User: The target is an Rsd/AlgQ family anti-sigma factor from unclassified Gammaproteobacteria.

Target sequence: MEDSTMAEQMVDVFAQERRFGTQELIDELLSERQEVLVLFCRLAGIDPYNHEKSILDELRDFCEILVDYTALTHFEIYERILEGKERRQNVIETAEEVHPRISELTTEIVAFNDKYDESDHALILNHLENDLSQLGMILANRIELEDRIIRALQE

Starting minibinder: GRDERRFRRLLEAIQAAIDLTEALDNPRYDERKELYIRLLRRFARRVRSFIDRLAAEGDPDGQRADLRLSRRRLARMGDVVLDYLDRVRAAS

The two are predicted to dock like this:
Amino acid sequence: MEDSTMAEQMVDVFAQERRFGTQELIDELLSERQEVLVLFCRLAGIDPYNHEKSILDELRDFCEILVDYTALTHFEIYERILEGKERRQNVIETAEEVHPRISELTTEIVAFNDKYDESDHALILNHLENDLSQLGMILANRIELEDRIIRALQE
Amino acid sequence: GRDERRFRRLLEAIQAAIDLTEALDNPRYDERKELYIRLLRRFARRVRSFIDRLAAEGDPDGQRADLRLSRRRLARMGDVVLDYLDRVRAAS
Repeated sequence: MEDSTMAEQMVDVFAQERRFGTQELIDELLSERQEVLVLFCRLAGIDPYNHEKSILDELRDFCEILVDYTALTHFEIYERILEGKERRQNVIETAEEVHPRISELTTEIVAFNDKYDESDHALILNHLENDLSQLGMILANRIELEDRIIRALQE
Repeated sequence: GRDERRFRRLLEAIQAAIDLTEALDNPRYDERKELYIRLLRRFARRVRSFIDRLAAEGDPDGQRADLRLSRRRLARMGDVVLDYLDRVRAAS
């Protein structure tokens, strides 16, 4: 028990800071969302004839941030609201209104990761351009619903 | 190293969260279980990949900017998953 180390204490400090602030959570979500969008644009615009960074490396980086972003939303924001930690009725109502649609869109994002995560299968890139186009629409729709929750949390 | 051990313990916690979510008999979670398990499995693969990079690189200082950022994000998500694990234990 007293074998906790300074590294474990530092992890605990980070966890405590994040648990205390709704605005801090929103800032983190928006920061990860921005990274998702930046990497999406880079991936969608990669010139196949200029290989300074391979499309596979860009795709891996994108899939990694995409998992981080979607899981953060579901486990930190959505789960906590629906489990009853939130007492503001407008936030609860907003979350319940958007939950089914956000879950459908998240399922499609996870399906993209299932298809393009090279760690468990060889990648087939024939459909990547079309899949990215569809994913862009999925992300835009999900972001709109997230913004409704974020606005409710900030009122 | 300490990071490797910390993230290996996180993998164990993620697996526990998956197992408890699969076994959860609580109507509040019926619509969410499948999605949560898929997300947790993807996060576990992400943590495993980071551990493999740490072991292969022997990069104790995290000199690369992408490694420092990735570690910070993983630690944050690890705390979120541990909090979820506590909630699903209480809901079991």

Expert: All the structures and outcomes discussed here are computed predictions, and none has been checked by experiment.

User: What does R32L do to the binder?

Expert: Predicted binding is unchanged. Binder R32, in helix 2, forms a salt bridge with target E79 and lies against H99. Leucine keeps the H99 contact but has no charge to pair with E79. That salt bridge seems dispensable here, perhaps because other binder residues also engage E79. The starting design remains the baseline.

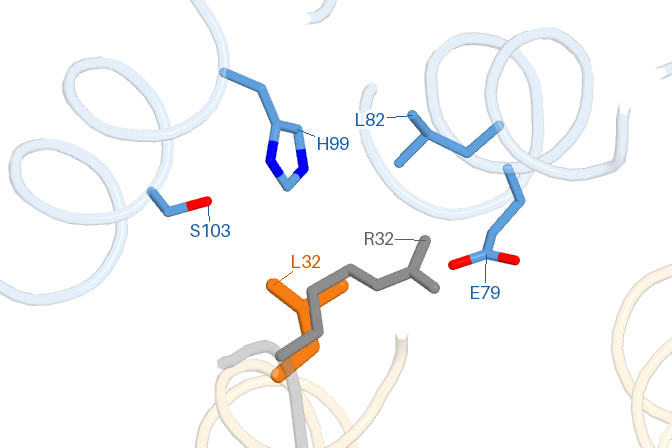
R32L near target E79, L82, H99 and S103, with the old side chain in gray, the new one in orange and target residues in blue. Only one of the repeated predictions is pictured each time, with dashes for its possible hydrogen bonds; the discussion ignores those that don't recur across predictions.

User: What about Y84F, in helix 3?

Expert: This mutant scores below the baseline. The tyrosine touches target F75 and E79, whereas phenylalanine touches only F75. Binder Y29 also loses its hydrogen bond to E79, and binder R87 loses both its salt bridge to E79 and its hydrogen bond to the F75 backbone. The hydroxyl may help organize this polar cluster.

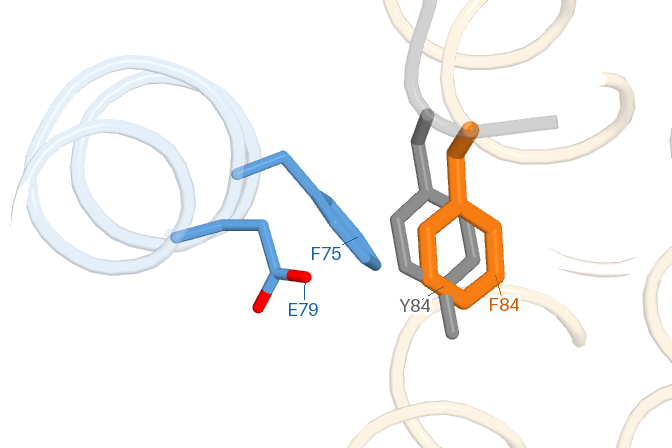
Y84F beside target F75 and E79.

User: How does R28H fare?

Expert: It is predicted to be tolerated. The arginine, in helix 2, only grazes target E83. Histidine instead rests against target L82 and hydrogen-bonds to its backbone. The new contacts bring no clear advantage, so R28 stays.

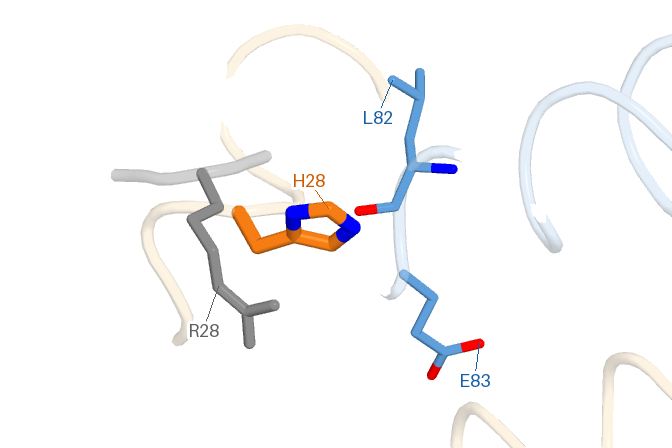
R28H with target L82 and E83.

User: And R87K, which keeps the positive charge?

Expert: Predicted binding is reduced. From helix 3, R87 makes salt bridges with target E79 and E83 and a hydrogen bond to the F75 backbone, although it sits near the like charge of target R80. Lysine holds only E83, and binder R32 slips off target H99. Arginine's branched tip can reach more partners than lysine's amine, which may matter in this baseline, but no single lost contact can be blamed.

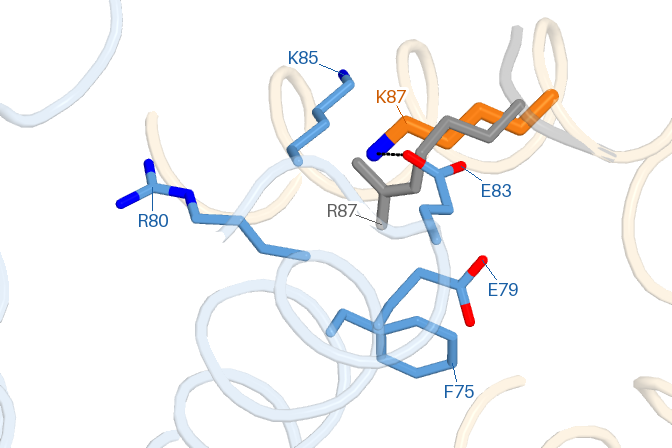
R87K among target F75, E79, R80, E83 and K85.

User: What happens with M77I?

Expert: The mutant scores above the baseline and takes its place. Methionine in helix 3 lies on target A71 and L72, while isoleucine sits against D68. Binder R73 gains a salt bridge to D68, and binder L39 loses contact with target T106. The shorter, branched side chain may let this helix settle differently against the target.

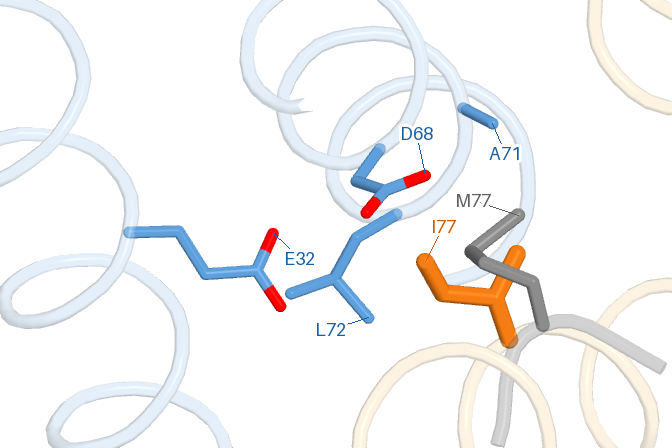
M77I with target E32, D68, A71 and L72.

User: With I77 in place, what does Y29I do?

Expert: It is predicted to be damaging. Y29, in helix 2, hydrogen-bonds to target E79 and touches E83. Isoleucine has no hydroxyl and less reach, and it makes no lasting contact with the target. This acidic patch appears to suit a long side chain that can donate a hydrogen bond.

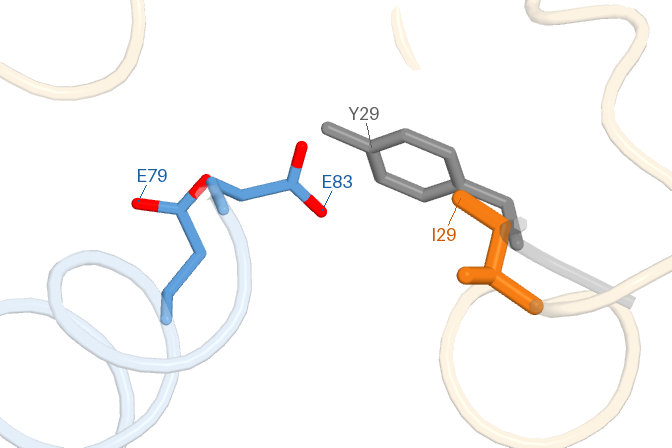
Y29I near target E79 and E83.

User: How about R45Q?

Expert: Predicted binding is improved, so Q45 joins I77 in the baseline. The arginine in helix 2 forms a salt bridge with target D120. Glutamine gives that up to sit against S119 and hydrogen-bond to it, while binder R76 gains a salt bridge with target E76. A neutral polar group may fit this spot better, even with an acid nearby.

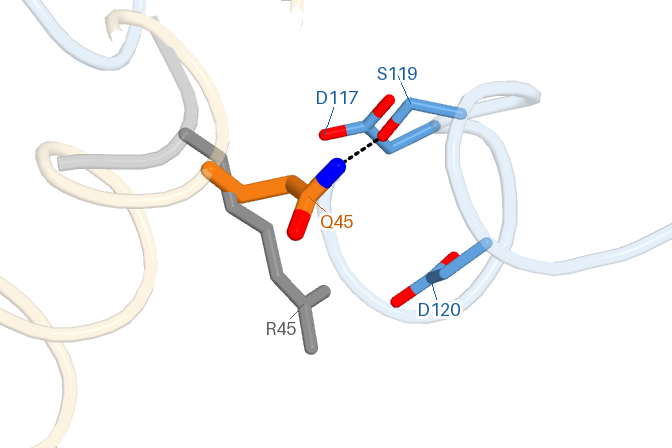
R45Q with target D117, S119 and D120.

User: What is the effect of V80A?

Expert: It scores far above the baseline and is carried forward. Valine and alanine, in helix 3, both touch target F75 and E76, so the contact changes lie elsewhere. Binder L39 gains target T70 and A71 while leaving V110, binder R46 gains V67, and binder R73 leaves I65. A plausible reading is that the smaller side chain lets the binder seat more snugly on the helix that carries F75.

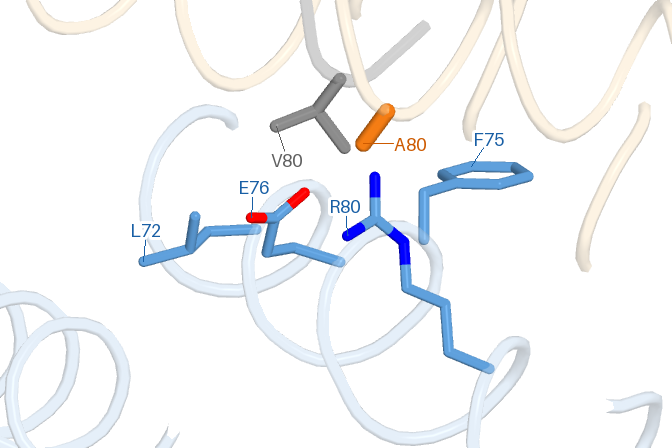
V80A with target L72, F75, E76 and R80.

User: On that baseline, what does R87T do?

Expert: The mutation is predicted to be tolerated, though it is not kept. R87 now touches target E79 and E83, with a salt bridge to E79. Threonine retains only the E83 contact, and binder L35 picks up target T107. Position 87 therefore needs no charge in this setting. The contacts do not settle why lysine fares worse, and the two mutants have different baselines.

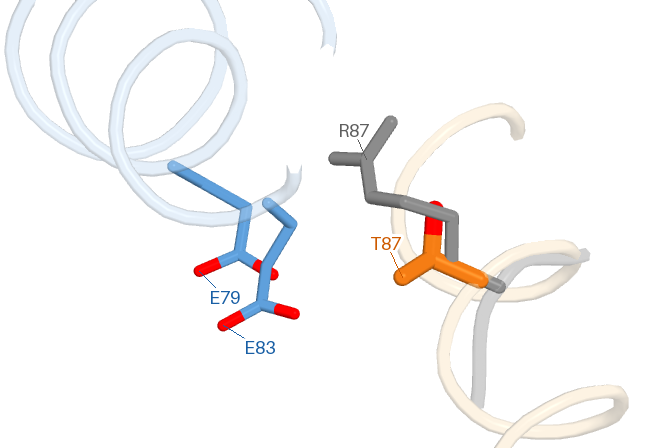
R87T near target E79 and E83, with the old binder laid onto the new pose.

User: And A80S?

Expert: This mutant scores level with the baseline. Serine keeps alanine's contacts with target F75 and E76 and adds a hydrogen bond to E76. Since both do well where valine does less well, small size seems to matter more than polarity. A80 stays.

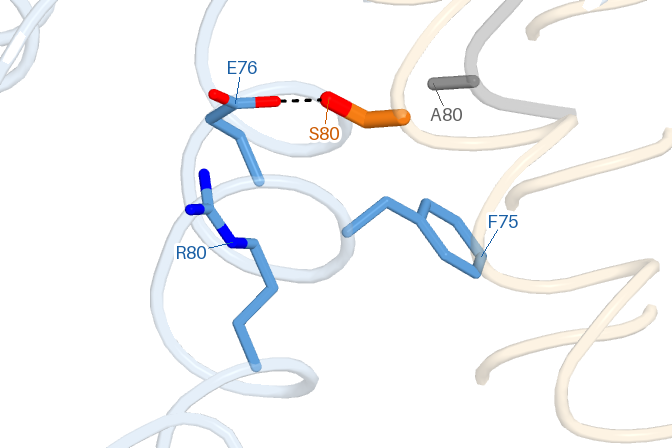
A80S with target F75, E76 and R80.

User: What comes of Y36L?

Expert: Predicted binding is reduced. Y36, in helix 2, lies against target F75 and E79 and hydrogen-bonds to E79. Leucine touches both but cannot make that bond. Binder Y29 also loses E79, and binder L39 loses A71. New contacts from binder R73 to target I65 and D68 do not compensate, which suggests that a ring with a hydroxyl suits this boundary between nonpolar and acidic surface.

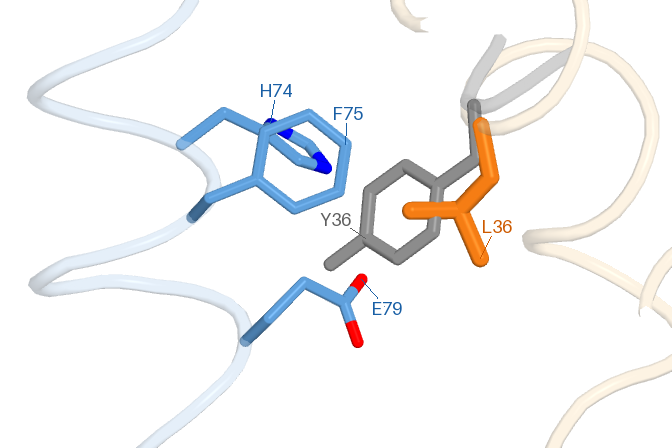
Y36L with target H74, F75 and E79.

User: What if the mutation is R32Y?

Expert: It scores below the baseline. R32 now forms salt bridges with target E79 and E83 and touches L82 and H99. Tyrosine contacts only H99 and S103. Binder Y36 shifts toward target H74, losing F75 and its hydrogen bond to E79, and binder Y29 no longer lies against E79. Because leucine is tolerated in the starting design, the lost charge may not be the whole cause: the bulky ring may disturb its neighbors.

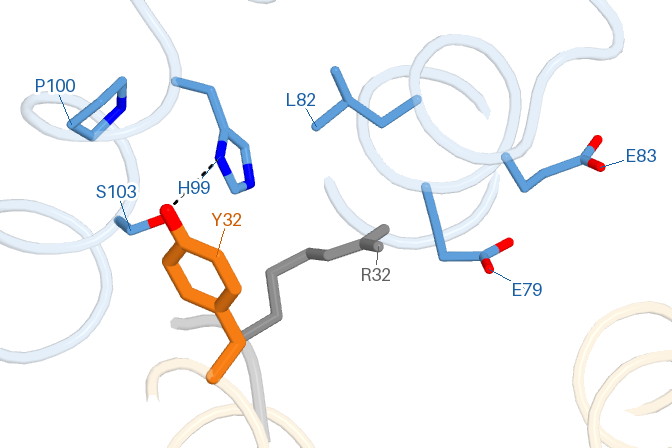
R32Y among target E79, L82, E83, H99, P100 and S103.

User: How does R28K compare?

Expert: Predicted binding is unchanged. In this baseline R28 has a salt bridge with target E83, and lysine preserves it while resting against the same residue. With histidine also tolerated, position 28 looks permissive. The arginine is retained.

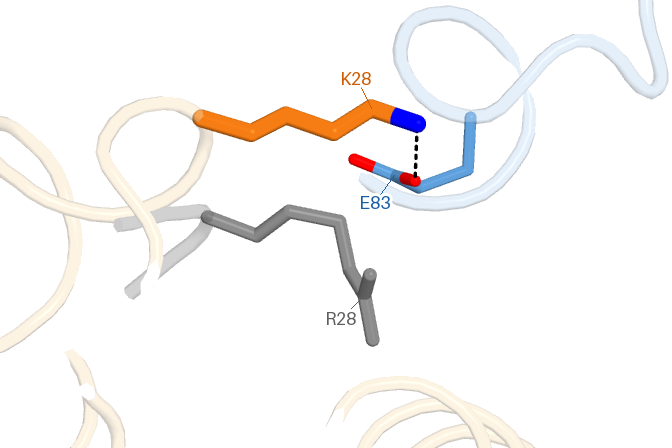
R28K beside target E83.

User: What about R76L?

Expert: The mutant scores about the same as the baseline, which stays. R76, in helix 3, now touches only target L72, while leucine reaches F20, L25, L72 and E76. Elsewhere, binder Y29 stops lying against E79, binder R42 loses a salt bridge to D120, and binder F43 leaves V67. These losses may cancel the broader nonpolar contact.

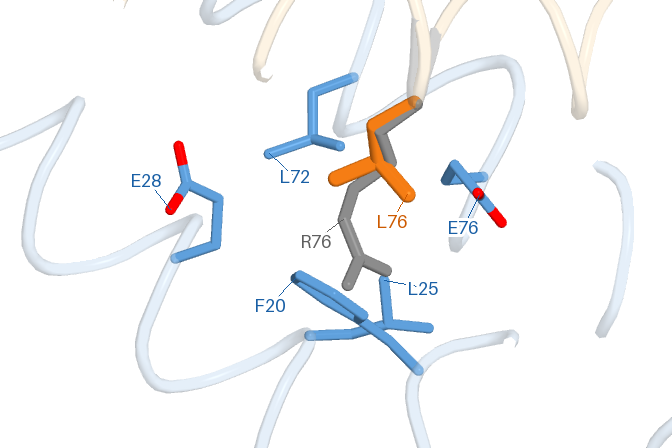
R76L with target F20, L25, E28, L72 and E76, with the old binder laid onto the new pose.

User: And R73L?

Expert: It is predicted to be severely damaging. R73, in helix 3, forms salt bridges with target E32 and E35. Leucine touches E32 and D68 but offers these acids no opposite charge. Farther along the interface, binder Y29 and R32 both lose their bonds to target E79. The arginine probably helps hold the whole binder in position.

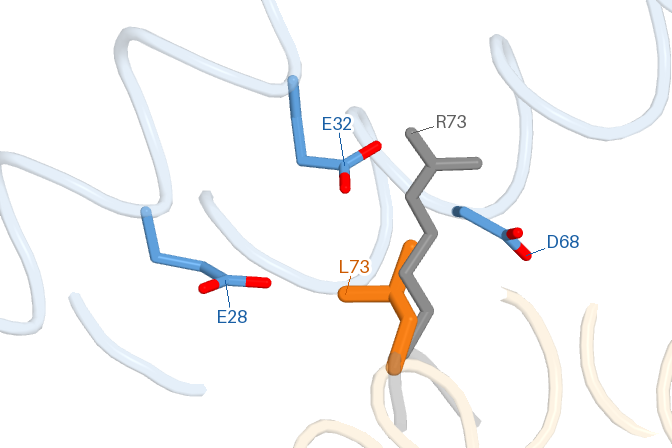
R73L near target E28, E32 and D68, with the old binder laid onto the new pose.

User: What does I77E do?

Expert: It scores far below the baseline. Here I77 lies against target D68, A71 and L72. Glutamate still touches D68 and A71, but brings a negative charge close to target E32 and D68. Binder L39 moves off T70 and A71 toward V110, and binder R32 leaves L82. Charge repulsion and poorer nonpolar packing are the likely causes.

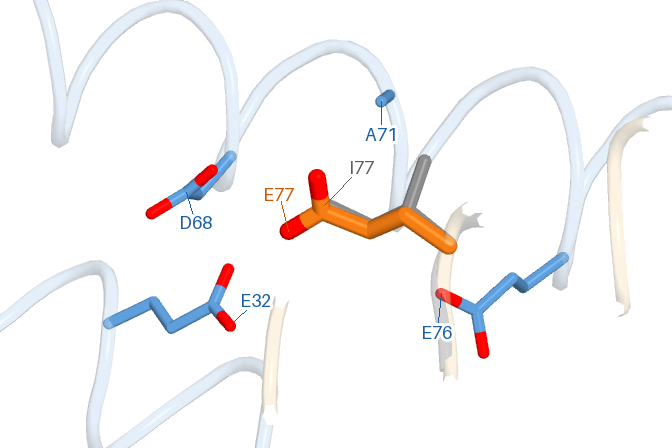
I77E with target E32, D68, A71 and E76, with the old binder laid onto the new pose.

User: Which design is best overall?

Expert: The one carrying R45Q+M77I+V80A. It scores far above the starting design, and its interface is predicted with confidence.

Its sequence: GRDERRFRRLLEAIQAAIDLTEALDNPRYDERKELYIRLLRRFAQRVRSFIDRLAAEGDPDGQRADLRLSRRRLARIGDAVLDYLDRVRAAS

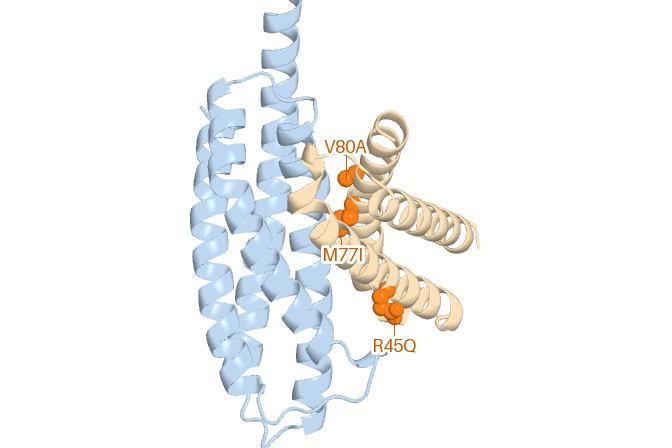
The final complex, with the target in pale blue, the binder in pale orange and the side chains that differ from the start as orange spheres.

User: What does this target want from a binder?

Expert: The predictions favor a close nonpolar fit surrounded by partners for the target's many acids. Target F75 is central, contacted by binder Y36, L39, L40, A80, V81 and Y84. They favor a small side chain at binder position 80, alanine or serine, and isoleucine at 77 over target A71 and L72.

Around target E79, they favor tyrosines at binder positions 29, 36 and 84, as each replacement that lacks the hydroxyl scores lower. Arginine is favored at 73, facing target E32 and E35, and neutral glutamine at 45, facing target S119. Binder R38, R42, R46 and R53 also pair with target acids, although no mutant probes their importance.

Binder positions 28 and 76 allow some variety, while 32 and 87 accept some replacements and not others. The predictions argue against lysine at 87, tyrosine at 32 and valine at 80, and strongly against leucine at 73 or an acid at 77.